# Side-chain substitutions in a minibinder against nucleoside 2-deoxyribosyltransferase

The target is a bacterial nucleoside 2-deoxyribosyltransferase with the sequence: MKIYLAGPLFSDSERAWLAGMKRQMEYISPDITVIWPYDLIPRDHPEAHDRRKIFELCRSHLDEVDVLVCVLDGPQVDDGTAWEIGYFYSKYANRLPVIGIRTDFRSAGETEHSVVNAMIECSCSKIVHSSNELLTALAHLSLA

The starting minibinder has the sequence: DIEIDEVLFLEDRRTGRPYLFMFRRDAGGRSELLARSADAEETIESDDPADAFRRFAERAARR

Modelled complex:
């Protein structure tokens, strides 16, 4: 099962948390592969600063994965993450799962009835609120 | 058909070694704990999660 891990990569804490999540997901089964955009090009490679190349690699991997996992934390959802959700949803709709994870207890929705923007919230097949809930959901999918 | 009750990712406080624990049950209601590390996998059959953890901890302490 190939998983695309989408989330913000701007700070050391964001990158460290996503690296930890990737490791945890890989512990579920030897058959799980996590595609994490930060790992796609070695940082010392000249292409690590080629925005077109990075975009095309990320987009092509979104065509090949079975599951999208997307981090929804922050005062608003990251714009790169939101684009990846929209792209994946437009191709697969409800045929392949989009699992959002929001550990941020602050609301980022438009109303008192929403947690994040409606375009993002309604594109998710499921939204979980902890790493253990995410791992439980993925473990169930890996058995199917 | 196997159901996943819960997955926990924990570290052994003494060694810092990470573990994934998966609590599963089959269609007959039989329960098991799967404990996974970087280099090993163990299964402990038990109807009680606390007993399963205790038995795992006893085995791990002897390594």
């Amino acid at each position: 099962m190939k998983i695309y891990l989408a989330g913000p990569l701007f700070s050391d804490s964001e990158r460290a948390w996503l690296a930890g999540m990737k490791r945890q997901m890989e512990y579920i089964s030897p058959d799980i592969t996590v595609i994490w955009p930060y790992d796609l090009i070695p940082r010392d490679h000249p292409e690590a600063h080629d925005r077109r190349k990075i975009f095309e690699l990320c987009r092509s991997h979104l065509d090949e994965v079975d599951v999208l996992v997307c981090v929804l934390d922050g005062p608003q959802v990251d714009d790169g993450t939101a684009w990846e959700i929209g792209y994946f949803y437009s191709k697969y709709a409800n045929r392949l799962p989009v699992i959002g994870i929001r550990t941020d207890f602050r609301s980022a929705g438009e109303t008192e009835h929403s947690v994040v923007n409606a375009m993002i919230e309604c594109s998710c097949s499921k939204i979980v609120h902890s790493s253990n809930e995410l791992l439980t959901a993925l473990a169930h999918l890996s058995l199917a | 058909d196997i159901e996943i009750d819960e997955v926990l990712f924990l570290e052994d406080r003494r060694t810092g070694r990470p573990y994934l624990f998966m609590f599963r049950r089959d269609a007959g209601g039989r329960s098991e704990l799967l404990a996974r590390s970087a280099d090993a996998e163990e299964t402990i059959e038990s109807d009680d999660p606390a007993d399963a953890f205790r038995r795992f901890a006893e085995r791990a302490a002897r390594r």

All structures and outcomes described here are computational predictions rather than laboratory measurements.

## Strand 1 and its surroundings

The first mutant carries I2Y in a binder loop, F9E in strand 1 and L20A in strand 2. The original residues have no assignable contacts, because the starting design, which serves as the initial reference, cannot be placed reliably on the target. The combination is predicted to be deleterious. Its placement is also uncertain, leaving no structural explanation.

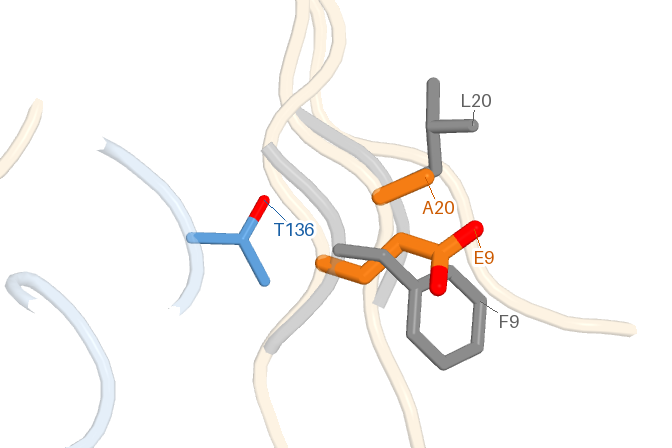
F9E and L20A near target T136, with the old binder laid onto the new pose, old side chains in gray, new ones in orange and target residues in blue. The close-ups each come from a single predicted structure, whose polar contacts are dashed; the discussion ignores those that don't recur across predictions.

I4V shortens a strand 1 side chain of the same unplaced reference, while L20F makes position 20 aromatic. The prediction is deleterious, and again no dependable binding mode emerges.

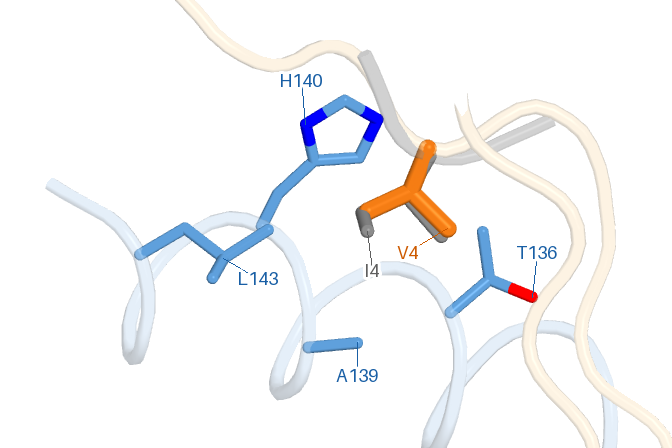
I4V beside target T136, A139, H140 and L143.

E6Y and V7D move a negative charge one position along strand 1 and add a ring, again at residues without known partners. This mutant is predicted to be deleterious and has no settled interface to interpret.

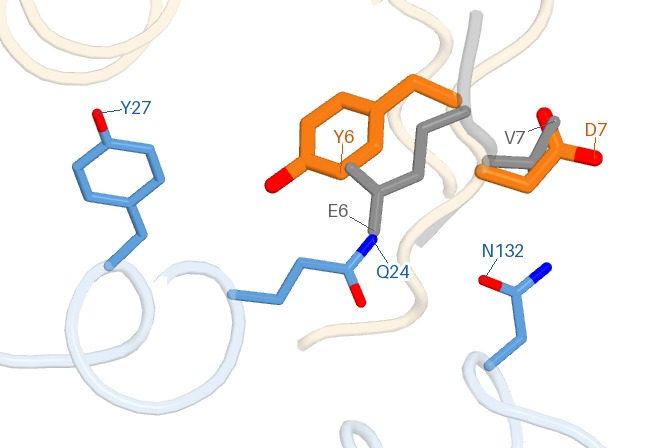
V7D and E6Y near target Q24, Y27 and N132, with the old binder laid onto the new pose.

I4V, V7A and F9W shrink two aliphatic residues and enlarge an aromatic one in the still unplaced strand. Together they are predicted to be beneficial, and the mutant becomes the reference. Binder V4 lies against target A139, H140 and L143, binder A7 against L135 and T136, and binder W9 against Q24 and Y27. Backbone hydrogen bonds link A7 to target T136 and W9 to target N132. Small side chains plausibly let the strand approach the helical surface while the indole covers a broader patch, although no substitution can be credited alone.

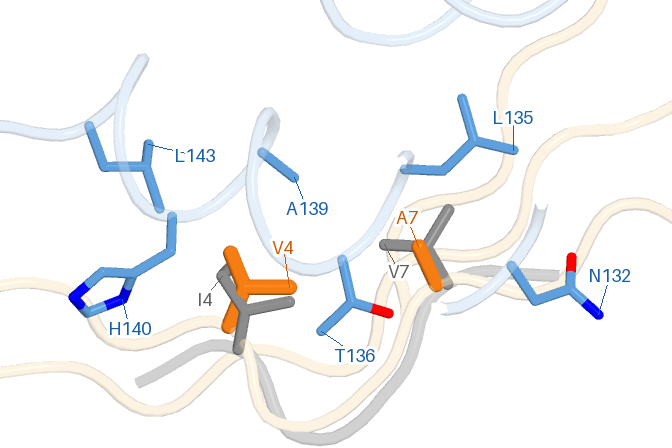
I4V and V7A with target N132, L135, T136, A139, H140 and L143.

## The strands facing target Y27, I28 and H140

E3R reverses the charge of a binder residue that grazes target H140, and A40G alters a strand 4 position with no persistent contact. The predicted effect is beneficial, so both are retained. R3 only brushes target H140 and L143, but binder M22 gains packing against target A139, suggesting that the benefit may be indirect.

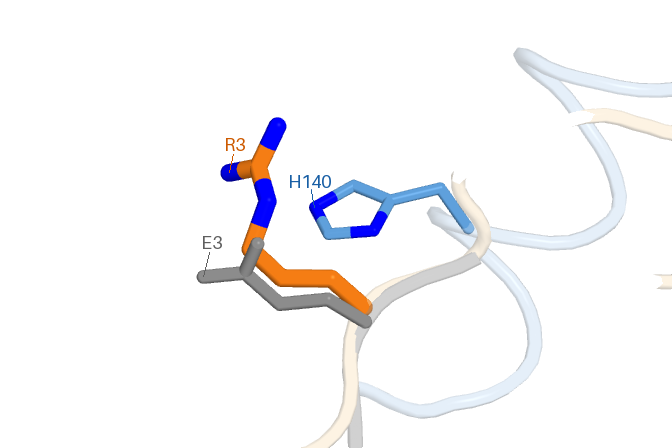
E3R beside target H140.

The next mutant combines L8A, M22I and A60L. In the reference, L8 skims target N132, M22 in strand 2 rests on target I28 and A139, and the helical A60 has no lasting partner on the target. Predicted to be beneficial, this mutant takes over as the reference. I22 contacts target A139 and L143, binder I2 gives up its packing on L143, and contacts at positions 8 and 60 are unchanged. A β-branched isoleucine may suit the strand better than a flexible methionine, though its effect is not isolated.

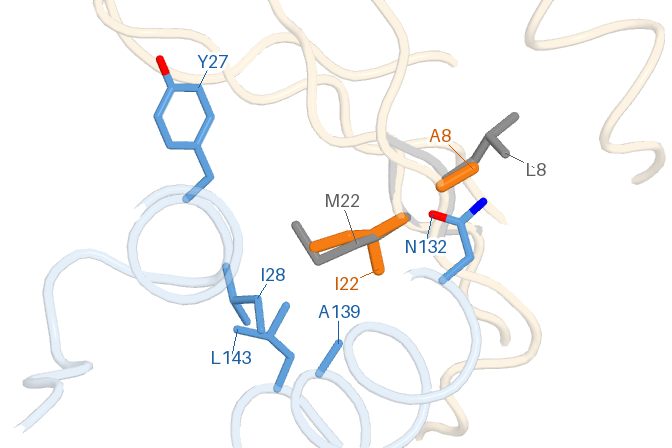
M22I and L8A with target Y27, I28, N132, A139 and L143.

E6S replaces a binder residue in marginal contact with target T136, and R36K replaces a strand 3 arginine that hydrogen-bonds to the backbone of target Y27. The pair is predicted to be beneficial and is carried forward. S6 remains peripheral, whereas K36 bonds to the backbone of target I28 and also packs against that residue. Lysine may fit here because it offers a terminal hydrogen-bond donor on a slender aliphatic stem.

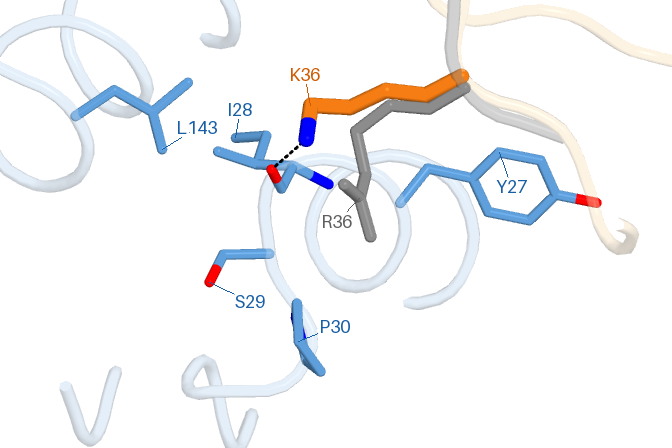
R36K with target Y27, I28, S29, P30 and L143.

V4L lengthens the binder valine seated on target A139 and H140, while R24W replaces a strand 2 arginine that just reaches target L143. The prediction is strongly deleterious, and the reference stands. L4 packs against target T136 and A139 instead, W24 finds no stable contact, and binder I2 loses its packing on target A144. Leucine may displace the strand, but the bulky tryptophan could also be responsible.

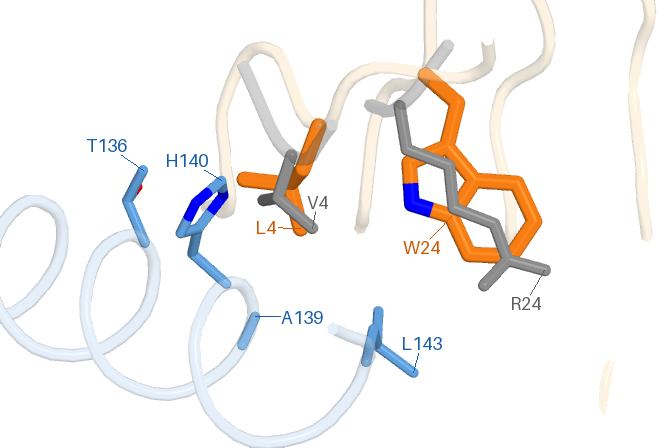
V4L and R24W with target T136, A139, H140 and L143.

R13P and S31A change binder positions lacking sustained target contact, and A38K changes a loop residue that lightly touches target Y27. This set is predicted to be beneficial and defines the new reference. Contacts at all three positions stay as they were and do not account for the gain.

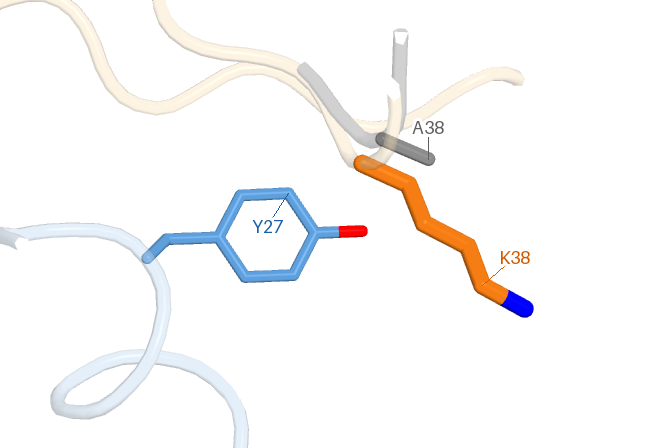
A38K beside target Y27.

## The patch around target Y27, I28 and L135

L20M replaces the binder leucine nestled against target Y27, I28 and L135, and S37V replaces a strand 3 serine at the edge of Y27. The mutant is predicted to be deleterious and is not kept. M20 retains those partners and adds target Q24, while V37 stays marginal. Binder I22 and K38 gain packing on target I28 and Y27 respectively, but binder R3 loses its packing on H140. Broader contact on one side may come at the expense of fit on the other.

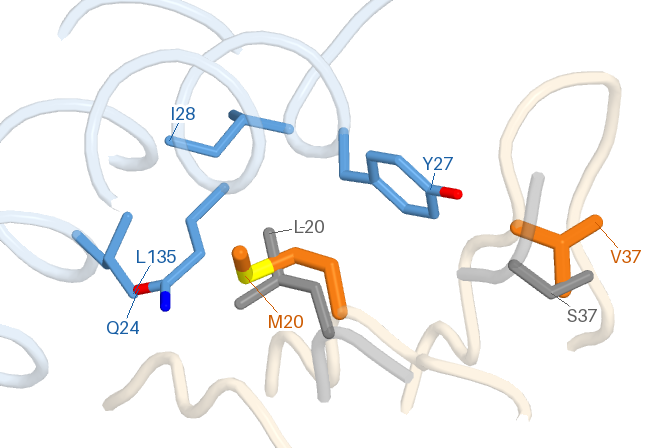
L20M and S37V with target Q24, Y27, I28 and L135.

L20E and K36E put carboxylates in place of that leucine and of the lysine bonded to target I28. A strongly deleterious effect is predicted, and the binder can no longer be positioned with confidence. Glutamate is probably costly to bury in a hydrophobic patch, and it cannot donate a hydrogen bond to a backbone carbonyl.

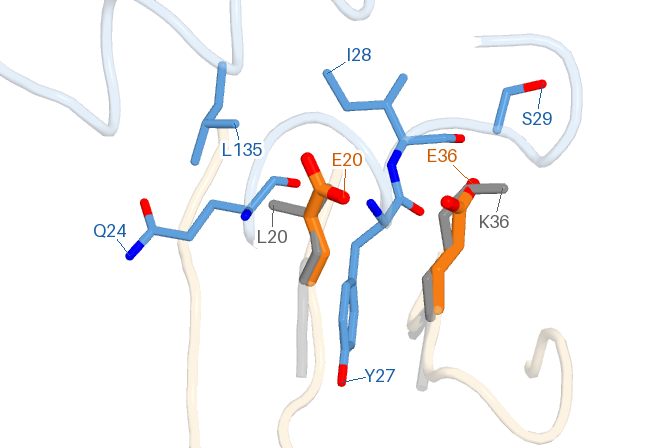
L20E and K36E near target Q24, Y27, I28, S29 and L135, with the mutant laid onto the reference pose.

I2M, L20V and K38Y alter the same leucine and two loop residues, I2 grazing target H140 and K38 grazing target Y27. Their joint effect is predicted to be deleterious. M2 brushes target L143 and A144, Y38 packs against Y27, and binder W9 gains target R23. However, V20 holds only Y27, and target H140 loses both its packing with binder R3 and its backbone hydrogen bond with binder V4. Valine seems too short to span the patch.

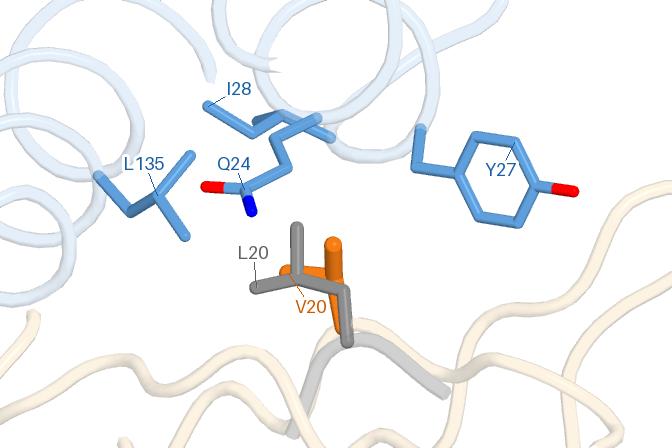
L20V with target Q24, Y27, I28 and L135.

D5E and R24Q change binder residues in slight contact with target T136 and L143 respectively, and K36Y removes the lysine that engages target I28. This mutant is predicted to be highly deleterious. E5 and binder Q24 keep the faint contacts, but Y36 merely skims target Y27, with no bond to I28. Packing of binder R3 on H140 and of binder L20 on L135 also disappears. Losing the lysine's anchorage is a likely contributor.

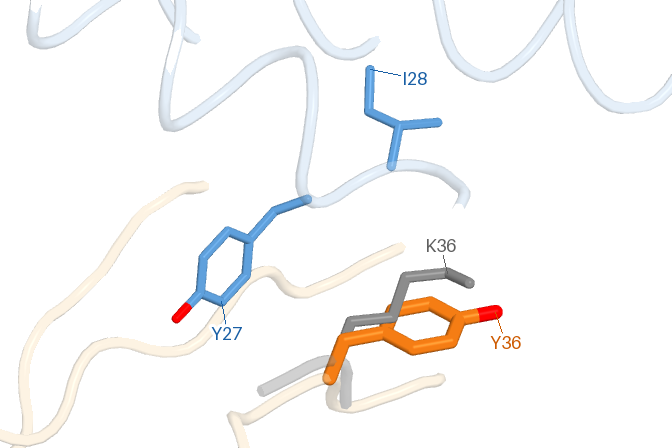
K36Y beside target Y27 and I28.

## The sheet between target Q24 and L143

W9E removes the indole lying on target Q24 and Y27, at the position whose backbone bonds to target N132. It comes with R24A and K38Y, at binder residues that scarcely meet target L143 and Y27. The prediction is strongly deleterious, with no reliable placement. Because K38Y also occurs in a mutant that keeps an interface, loss of the indole is a plausible cause, although R24A cannot be excluded.

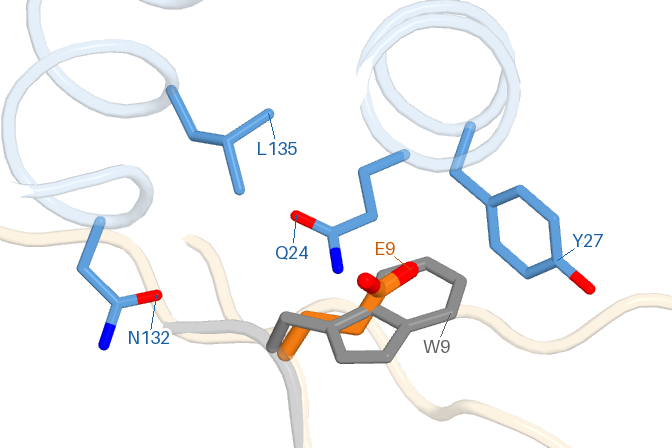
W9E near target Q24, Y27, N132 and L135, with the mutant laid onto the reference pose.

L20V and I22M alter strand 2, where binder L20 covers target Y27, I28 and L135 and binder I22 covers A139 and L143. The pair is predicted to be markedly deleterious. V20 retains only Y27 and M22 only A139. Binder W9 again gains target R23, and binder V4 again loses its bond to H140. Thinner hydrophobic packing at both positions may explain the large penalty.

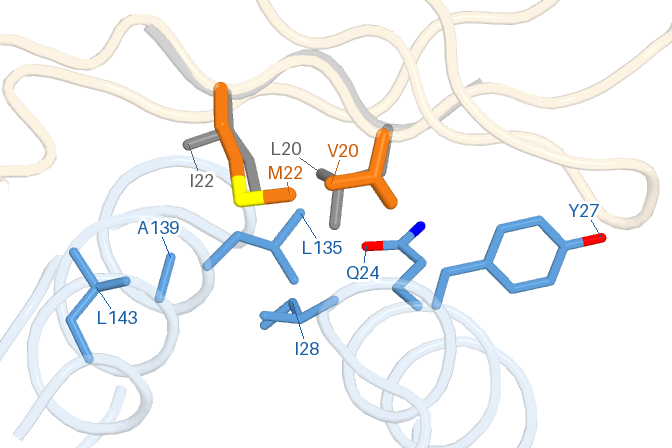
L20V and I22M with target Q24, Y27, I28, L135, A139 and L143.

W9Y offers a smaller ring to target Q24 and Y27. It is joined by P18W, at a strand 2 proline that grazes target R23 and Y27, and by K38V, also at the fringe of Y27. The mutant is predicted to be strongly deleterious. Y9 keeps the packing partners but not the backbone bond to target N132, W18 has no persistent contact, and V38 remains marginal. Binder R3 and L20 cease to pack on target H140 and L135 respectively. Either the smaller ring or the replacement of proline may shift the sheet.

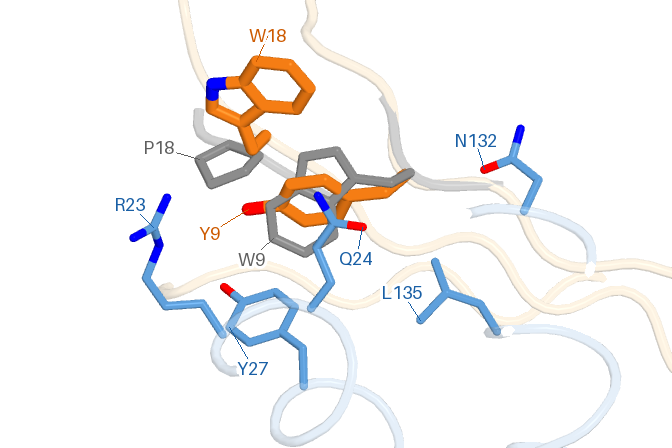
W9Y and P18W with target R23, Q24, Y27, N132 and L135.

## The interface as a whole

The best design is the reference established by R13P, S31A and A38K, which also inherits E3R, I4V, E6S, V7A, L8A, F9W, M22I, R36K, A40G and A60L. Collectively these substitutions are predicted to be highly beneficial relative to the start, and the interface is modelled with confidence.

Its sequence is: DIRVDSAAWLEDPRTGRPYLFIFRRDAGGRAELLAKSKDGEETIESDDPADAFRRFAERLARR

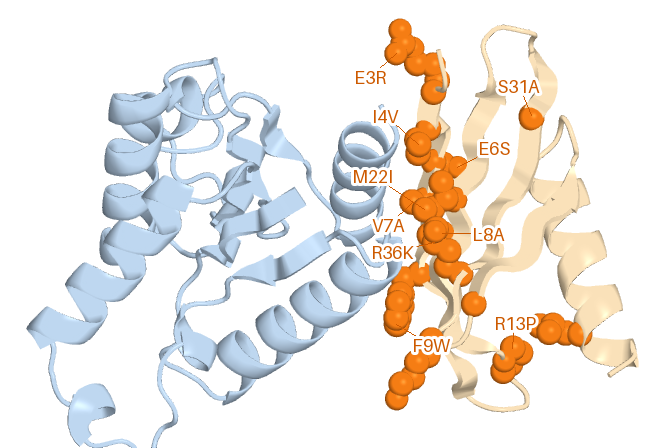
The final complex, with the target in pale blue, the binder in pale orange and side chains that differ from the start as orange spheres.

The predictions favor a binder sheet laid across the target's helical surface at Q24 to I28 and N132 to L143. In strand 1 they favor a compact V4 against target A139 and H140, a small A7 against L135 and T136, and a large aromatic W9 over Q24 and Y27. These residues make backbone hydrogen bonds to target H140, T136 and N132 respectively, and binder R3 adds packing on H140. Strand 2 does best with branched hydrophobic residues, L20 spanning target Y27, I28 and L135 and I22 meeting A139 and L143. In strand 3, the favored K36 donates a hydrogen bond to the backbone of target I28.

The predictions disfavor mutants with acidic residues at binder positions 7, 9, 20 or 36, leucine at 4, tyrosine at 9 or 36, or any tested replacement of L20. Since every mutant combines substitutions, these preferences remain inferences, but they suggest that extra contact near target R23 and Y27 is a poor trade for the hold on H140 and L135.